# Designing a nanobody against a Pantoea FadR/GntR regulator

The target is a FadR/GntR family transcriptional regulator from an unclassified Pantoea, possibly just one domain of it.

Target sequence: MAFREAIEPQAARLAALHATQAQRTELSLLFREMIAVCAASKFDLARWLEADSAFHRLIFHSTDNCFYIPFGNLLETIFKCFFTWPSSAQDIFLDEHRKIYEAIMIGDADAAHRASMNLMLNSTQPRL

Starting nanobody, numbered sequentially along the chain: EVQLVESGGGLVQAGGSLRLSCVASGIKFDESINAWYRQPPGNERDWVATIAPDSTGYADSVKGRFTVSRDNAKNTLYLQMNSLEPEDTATYYCWDELNEIWGQGTLVTVSS

Structure prediction before any mutation:
């Protein structure tokens, strides 16, 4: 978890600065998929995990940084191996993902860093 | 059908001002994120400015000179461009996040 706390907020910061038009469009589509999963009458964990992994991978790919881009693929695998599986919409942290998304879309690197750090800290704490 | 139409481009002298408009039809801007992008001749499309319901953001190259705004009653997005420089010459595109659509672009030429 300390590795992710060191890396993911900085990746979000760099994505806010460097994401291309195509990457911003793709991020919007991924965030809409996350919304759709939360709005469904039955929570689909596999659908959520695919959307969440793709969202975070795209952030790493949007950094325009050769050290961050390969970590997007690695962290996707780490997410699937080490995350507690959510059981409800409250366990997926949609609002925290929205804050990262919006900060990147408006190019606010400091807000993107803070929002990513908040997601990391909140998602690693026991709910039960 | 859903579309965005930019207008207000043209030829302007360096140091001048120009106001671009983007009118939406078939959609509403209310809860969306909207942005202006520009494509200089022979270059990639670059981000310029974004407006969200509660915030705005600007590329460093235009900060302090350009202002994005929108009038939700008129379904219109604006870009006020002041202190224009020759490097601001580009085709300017309007984007709507909620519907994932682009306008056709409006050309701005800044002469020295």
């Amino acid at each position: 978890m300390a590795f992710r706390e060191a890396i993911e907020p900085q990746a979000a910061r760099l994505a806010a600065l460097h994401a291309t038009q195509a990457q911003r469009t793709e991020l919007s589509l991924l965030f809409r998929e996350m919304i759709a999963v939360c709005a469904a009458s039955k929570f689909d964990l596999a659908r959520w995990l695919e959307a969440d992994s793709a969202f975070h991978r795209l952030i790493f790919h949007s950094t325009d940084n050769c050290f961050y881009i390969p970590f997007g693929n690695l962290l996707e695998t780490i997410f699937k191996c080490f995350f507690t599986w959510p059981s409800s919409a409250q366990d997926i942290f949609l609002d925290e993902h929205r804050k990262i998304y919006e900060a990147i879309m408006i190019g606010d690197a400091d807000a993107a860093h803070r929002a990513s750090m908040n997601l990391m800290l909140n998602s690693t704490q026991p709910r039960l | 059908e859903v579309q965005l139409v930019e207008s207000g481009g043209g030829l302007v002298q360096a140091g001048g001002s120009l106001r671009l408009s983007c009118v939406a039809s078939g959609i509403k801007f209310d809860e969306s994120i909207n942005a202006w992008y520009r494509q200089p001749p022979g270059n990639e499309r670059d981000w310029v400015a974004t407006i969200a319901p509660d915030s705005t953001g600007y590329a460093d190259s235009v900060k302090g000179r350009f202002t994005v705004s929108r009038d939700n009653a008129k379904n219109t997005l604006y870009l006020q461009m002041n202190s224009l420089e020759p490097e601001d010459t580009a085709t300017y595109y309007c984007w709507d996040e909620l519907n994932e659509i682009w306008g056709q672009g409006t050309l701005v030429t800044v002469s020295s």

All structures and binding effects here are predicted by computer, not measured in a laboratory.

## CDR2 and CDR3 at the target's helices

What does S55D+Y58T+E97R do? The binder's S55 and Y58, in CDR2, only graze target I106. Its E97, in CDR3, forms a salt bridge and backbone hydrogen bond with target R32, and both hydrogen-bonds to and rests against target Y101.

Result: The candidate ranks worse, with no reliable pose. Arginine may repel R32, but the three effects cannot be separated.

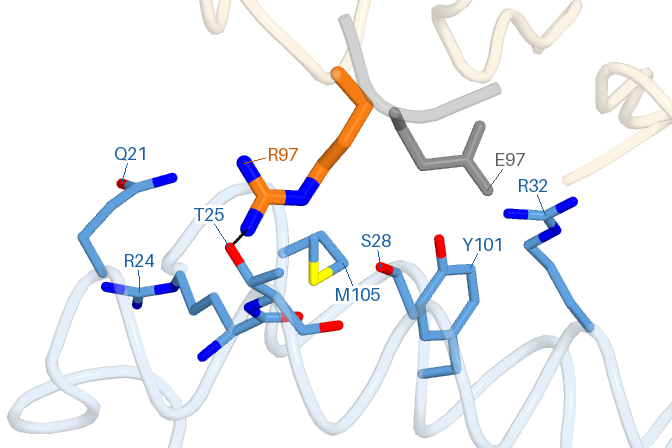
E97R near target R32 and Y101, with the old side chain gray, the new one orange and target residues blue. Only one of the repeated predictions is pictured each time, with dashes for its possible hydrogen bonds; the text follows the consensus of the predictions, so the two can differ.

How does A52G fare? This CDR2 alanine sits at the fringe of target I106.

Result: A predicted loss, and the binding geometry becomes uncertain. Glycine may leave the loop too flexible.

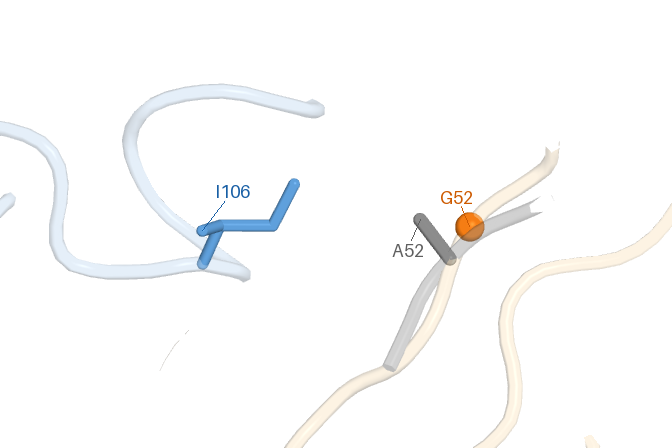
A52G beside target I106.

What happens with E100M? In CDR3, E100 lies against target L29 and pairs with target R32's charge.

Result: The ranking is essentially unchanged, so the starting design remains the current lead. Methionine packs against target S28, L29 and R32, perhaps offsetting the lost salt bridge, while binder I33 leaves target M105.

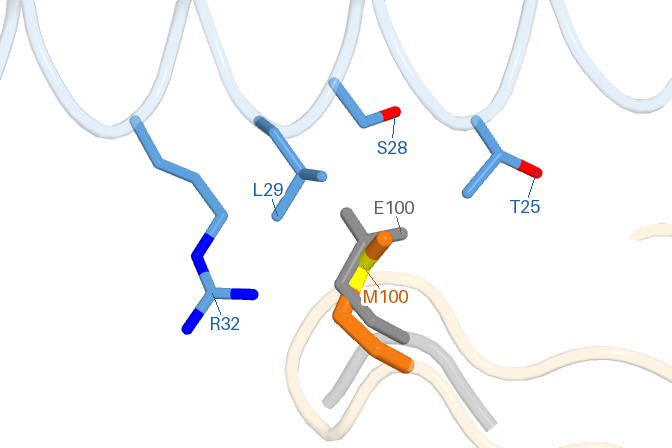
E100M among target S28, L29 and R32.

And E100W, replacing the same glutamate beside target L29 and R32?

Result: The modelled interaction gets weaker, without a dependable pose. Since uncharged methionine is tolerated, tryptophan's bulk is the likelier problem.

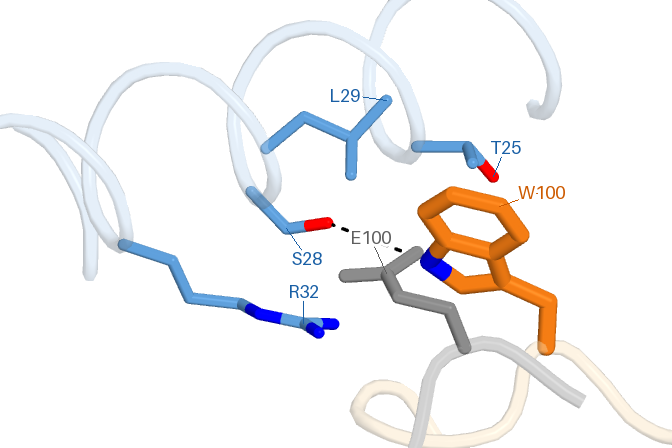
E100W near target S28, L29 and R32.

What about G57R, at a CDR2 glycine that just brushes target I106?

Result: This is expected to reduce affinity, and the binder's placement is unclear. Arginine may crowd the end of the target helix or strain CDR2.

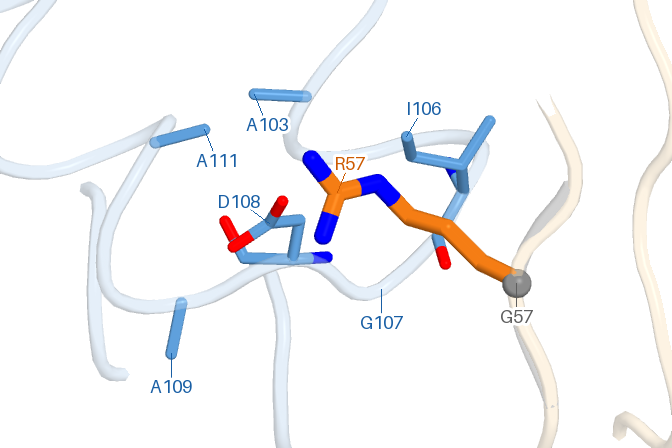
G57R, overlaid on the earlier pose, near target I106, G107 and D108.

How does E97W affect the position that links target R32 and Y101?

Result: It ranks worse, and no convincing complex emerges. Tryptophan cannot form the salt bridge and may be too large.

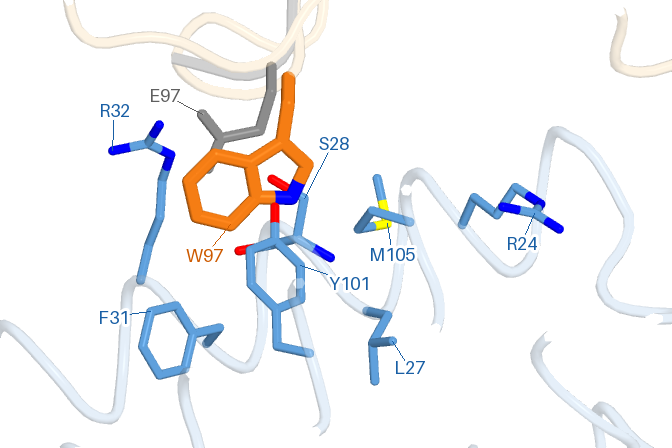
E97W, overlaid on the earlier pose, near target R32 and Y101.

What follows from T50L? In CDR2, T50 hydrogen-bonds to the backbone of target M105 and nestles against M105 and I106.

Result: The prediction is a loss, with the pose in doubt. Leucine is larger and lacks a hydroxyl, so it probably forfeits that hydrogen bond.

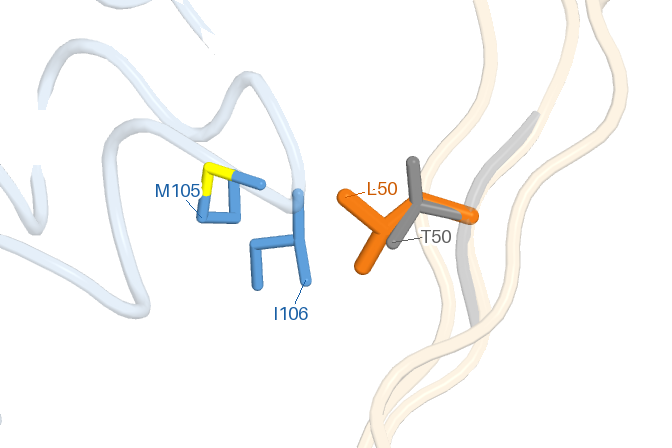
T50L, overlaid on the earlier pose, beside target M105 and I106.

## CDR3 around target R32

What does E97L make of the glutamate's bonds to target R32 and Y101?

Result: The modelled interaction weakens and has no settled geometry. Leucine is close to glutamate in size, suggesting that polar chemistry matters here.

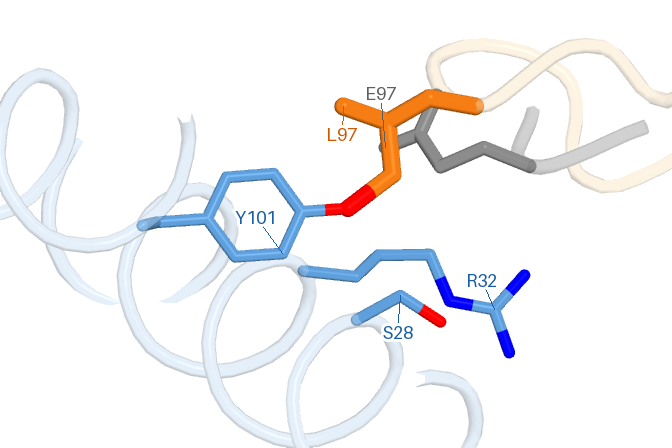
E97L near target S28, R32 and Y101.

Where does L98R lead? Binder L98 leans on target R32 and hydrogen-bonds to it through the backbone.

Result: A large predicted gain makes this the current lead. R98 keeps the backbone bond but loses the packing. Binder W95 picks up target T25, while binder I33 leaves target M105. These contacts do not readily explain the gain, especially with two positive charges now neighbors.

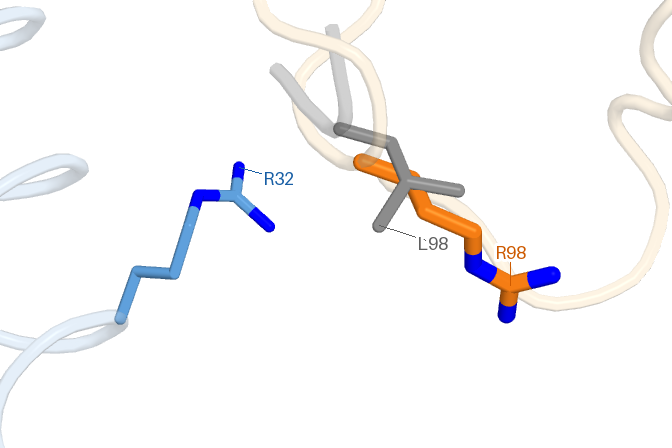
L98R beside target R32.

With R98 in place, what does E100P do? The glutamate touches target L29 and R32, forming a salt bridge with the latter.

Result: The candidate ranks better and becomes the current lead. Proline sits against target T25 and L29, and binder I33 reaches target E102. Binder W95 loses target T25, and binder E97 gives up its backbone bond to R32 and its packing against Y101. A stiffer CDR3 may outweigh those losses.

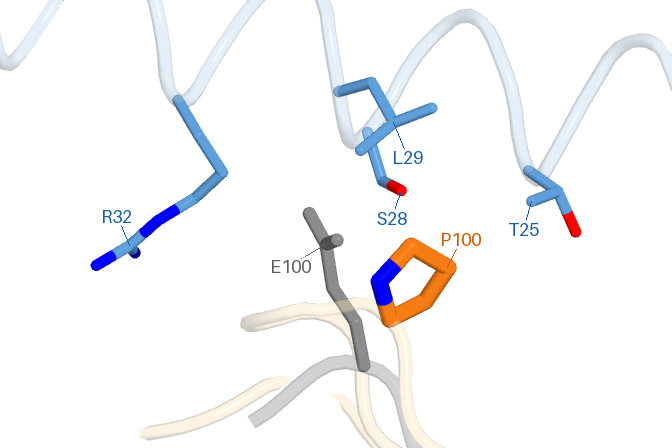
E100P among target T25, L29 and R32.

How does P100I compare, exchanging the ring that rests on target T25 and L29?

Result: The modelled interaction gets much weaker. Isoleucine contacts target L29 and R32 instead. Binder E97 regains its packing against target Y101, while binder I33 loses target E102. Branched isoleucine may fit this loop poorly, though the contacts hardly account for so large a drop.

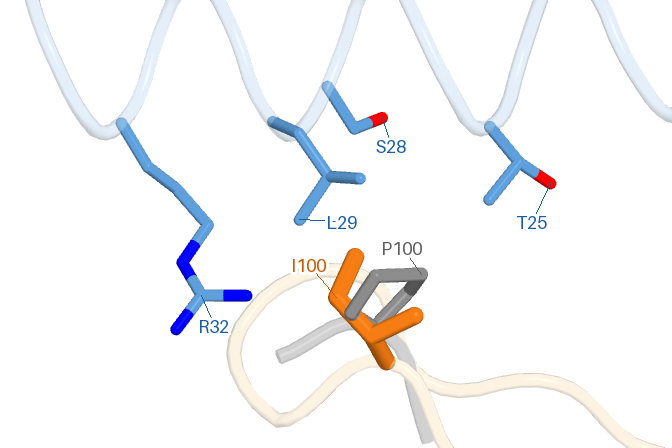
P100I near target T25, L29 and R32.

What comes of E97D? In the current lead, E97 hydrogen-bonds to target Y101.

Result: It is expected to reduce affinity, so glutamate stays. Aspartate keeps the same hydrogen bond, leaving no clear explanation in the contacts.

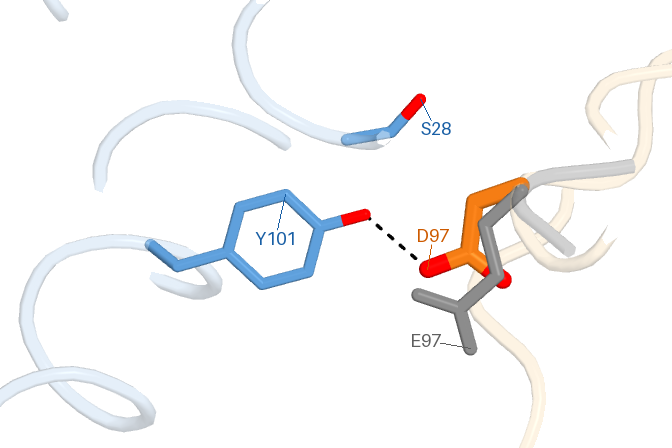
E97D beside target S28 and Y101.

## The CDR loops from target T25 to I106

What is the effect of T50P+N99Q+P100G? Binder T50 bonds to target M105's backbone and touches I106, N99 skims target L29, and P100 meets target T25 and L29.

Result: A large predicted loss, with no trustworthy pose. Proline removes the hydroxyl at 50 and glycine may loosen CDR3, but neither can be singled out.

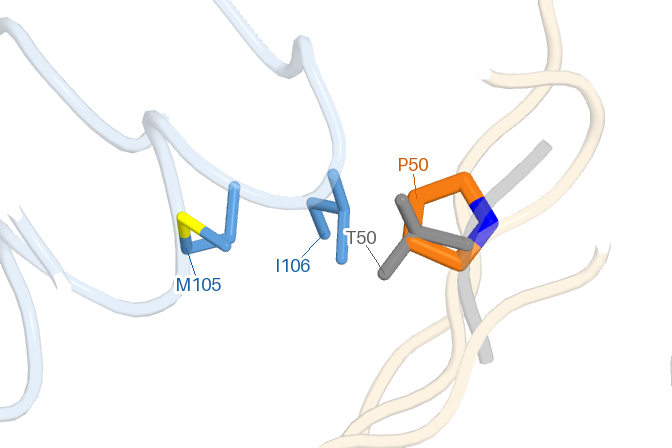
T50P beside target M105 and I106.

How does A52I+E97D+P100E turn out? Binder A52 scarcely reaches target I106, E97 bonds to target Y101, and P100 lies on target T25 and L29.

Result: It ranks far better, and all three edits join R98 in the current lead. I52 packs against target E102 and I106. D97 holds Y101 and forms a salt bridge with target R32, while E100 hydrogen-bonds to target S28 and touches L29. Binder W95 and W102 both gain target T25.

The added packing at 52 plausibly helps, but no candidate isolates it. E97D alone was a predicted loss, and P100E reverses an earlier gain, so these edits may depend on their neighbors.

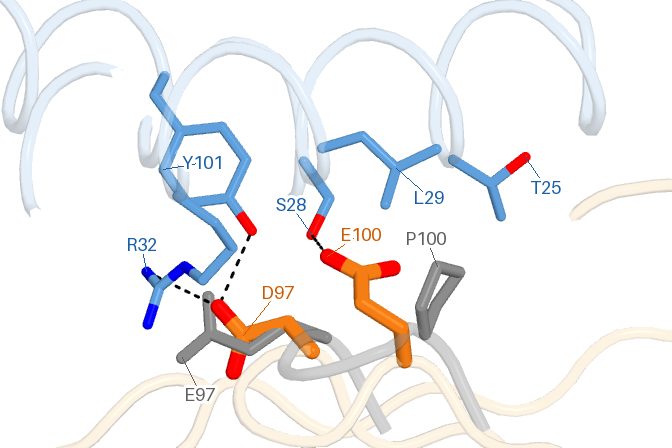
P100E and E97D near target S28, L29, R32 and Y101.

What happens under S55L+W95N+D97Y? Binder S55 is marginal to target I106, W95 covers target T25, S28 and M105, and D97 links target R32 and Y101.

Result: Predicted affinity falls sharply, and the binder adopts a different pose. L55 lands on target L29 and R32, and N95 finds no steady partner. Y97 hydrogen-bonds to target E26 and lies against target L30 and A54. Removing both the tryptophan and the acid probably undermines the original fit.

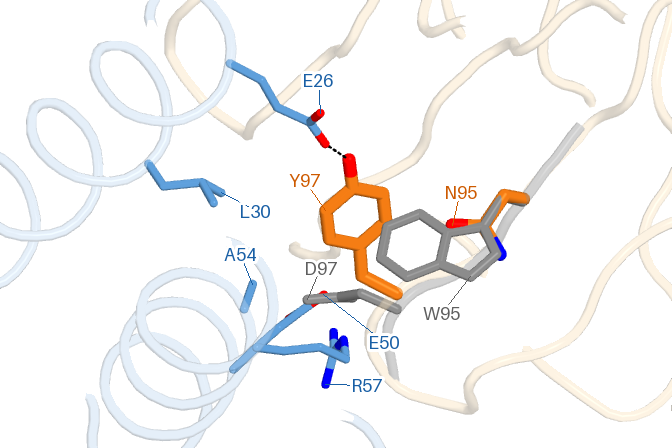
D97Y and W95N, with the old binder overlaid on the new pose, near target E26, L30 and A54.

What about I33P+T56I+G57A? In CDR1, I33 packs against target Y101, E102 and M105, while binder T56 and G57 lightly touch target I106.

Result: The candidate ranks far worse and cannot be placed with confidence. Proline may distort CDR1, or the other edits may disturb CDR2.

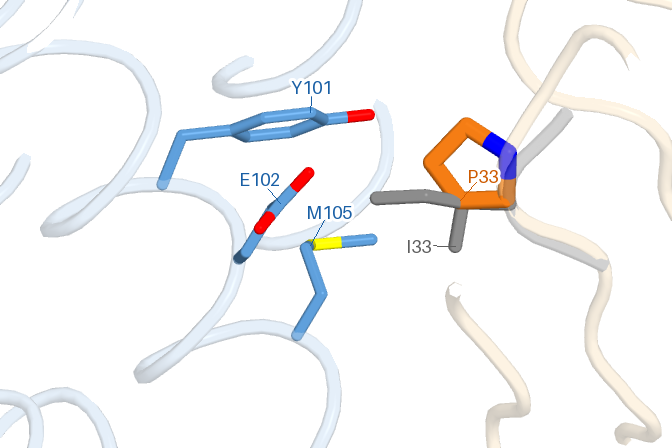
I33P, overlaid on the earlier pose, near target Y101, E102 and M105.

How does I52R+D97T+R98Q perform? Binder I52 rests on target E102 and I106, D97 bonds to target R32 and Y101, and R98 sits near R32's like charge.

Result: The modelled interaction becomes far weaker, with an unresolved pose. Losing both hydrophobic packing and a salt bridge could explain it, though individual contributions are unknown.

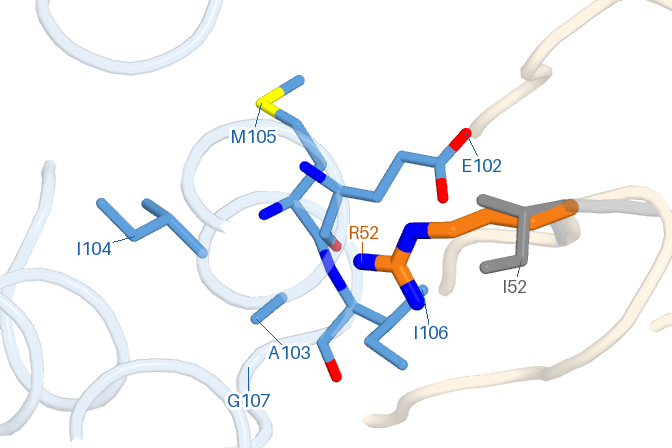
I52R, overlaid on the earlier pose, near target E102 and I106.

What does I33V change, trimming the side chain that meets target Y101, E102 and M105?

Result: Predicted affinity stays about level, and the current lead keeps isoleucine. Valine retains Y101 and M105 but loses E102, suggesting that this contact adds little.

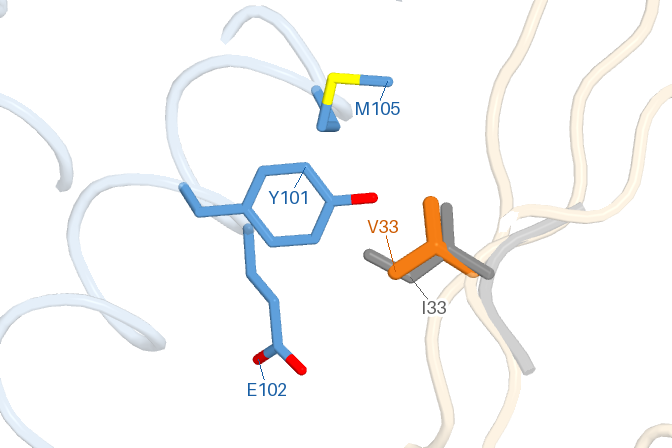
I33V beside target Y101, E102 and M105.

## What this target wants from a binder

The best design carries A52I+E97D+L98R. It ranks far better than the start and has a confidently predicted interface.

Final sequence: EVQLVESGGGLVQAGGSLRLSCVASGIKFDESINAWYRQPPGNERDWVATIIPDSTGYADSVKGRFTVSRDNAKNTLYLQMNSLEPEDTATYYCWDDRNEIWGQGTLVTVSS

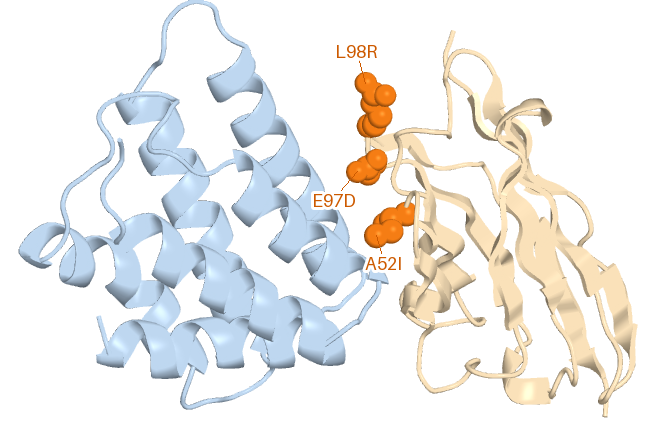
The final complex, with the target pale blue, the binder pale orange and side chains that differ from the start as orange spheres.

The predictions favor hydrophobic cover around target Y101, M105 and I106: isoleucine or valine at binder position 33, isoleucine at 52, and W95 spanning target T25, S28 and M105. They also favor keeping binder T50 for its hydrogen bond to M105's backbone. The framework residues Y37, R45, W47 and W102 extend the modelled interface over target Q21, R24, T25, I106 and G107, though none was varied.

In CDR3, the predictions favor an acid at 97 facing target R32 and Y101, with its best length apparently depending on context. Arginine at 98 gives the largest predicted gain from a single edit, for unclear reasons. Position 100 accommodates glutamate, methionine or proline, depending on the surrounding sequence.

Individual edits argue against leucine at 50, glycine at 52, arginine at 57, leucine or tryptophan at 97, and tryptophan or isoleucine at 100, each a predicted loss where it was tried.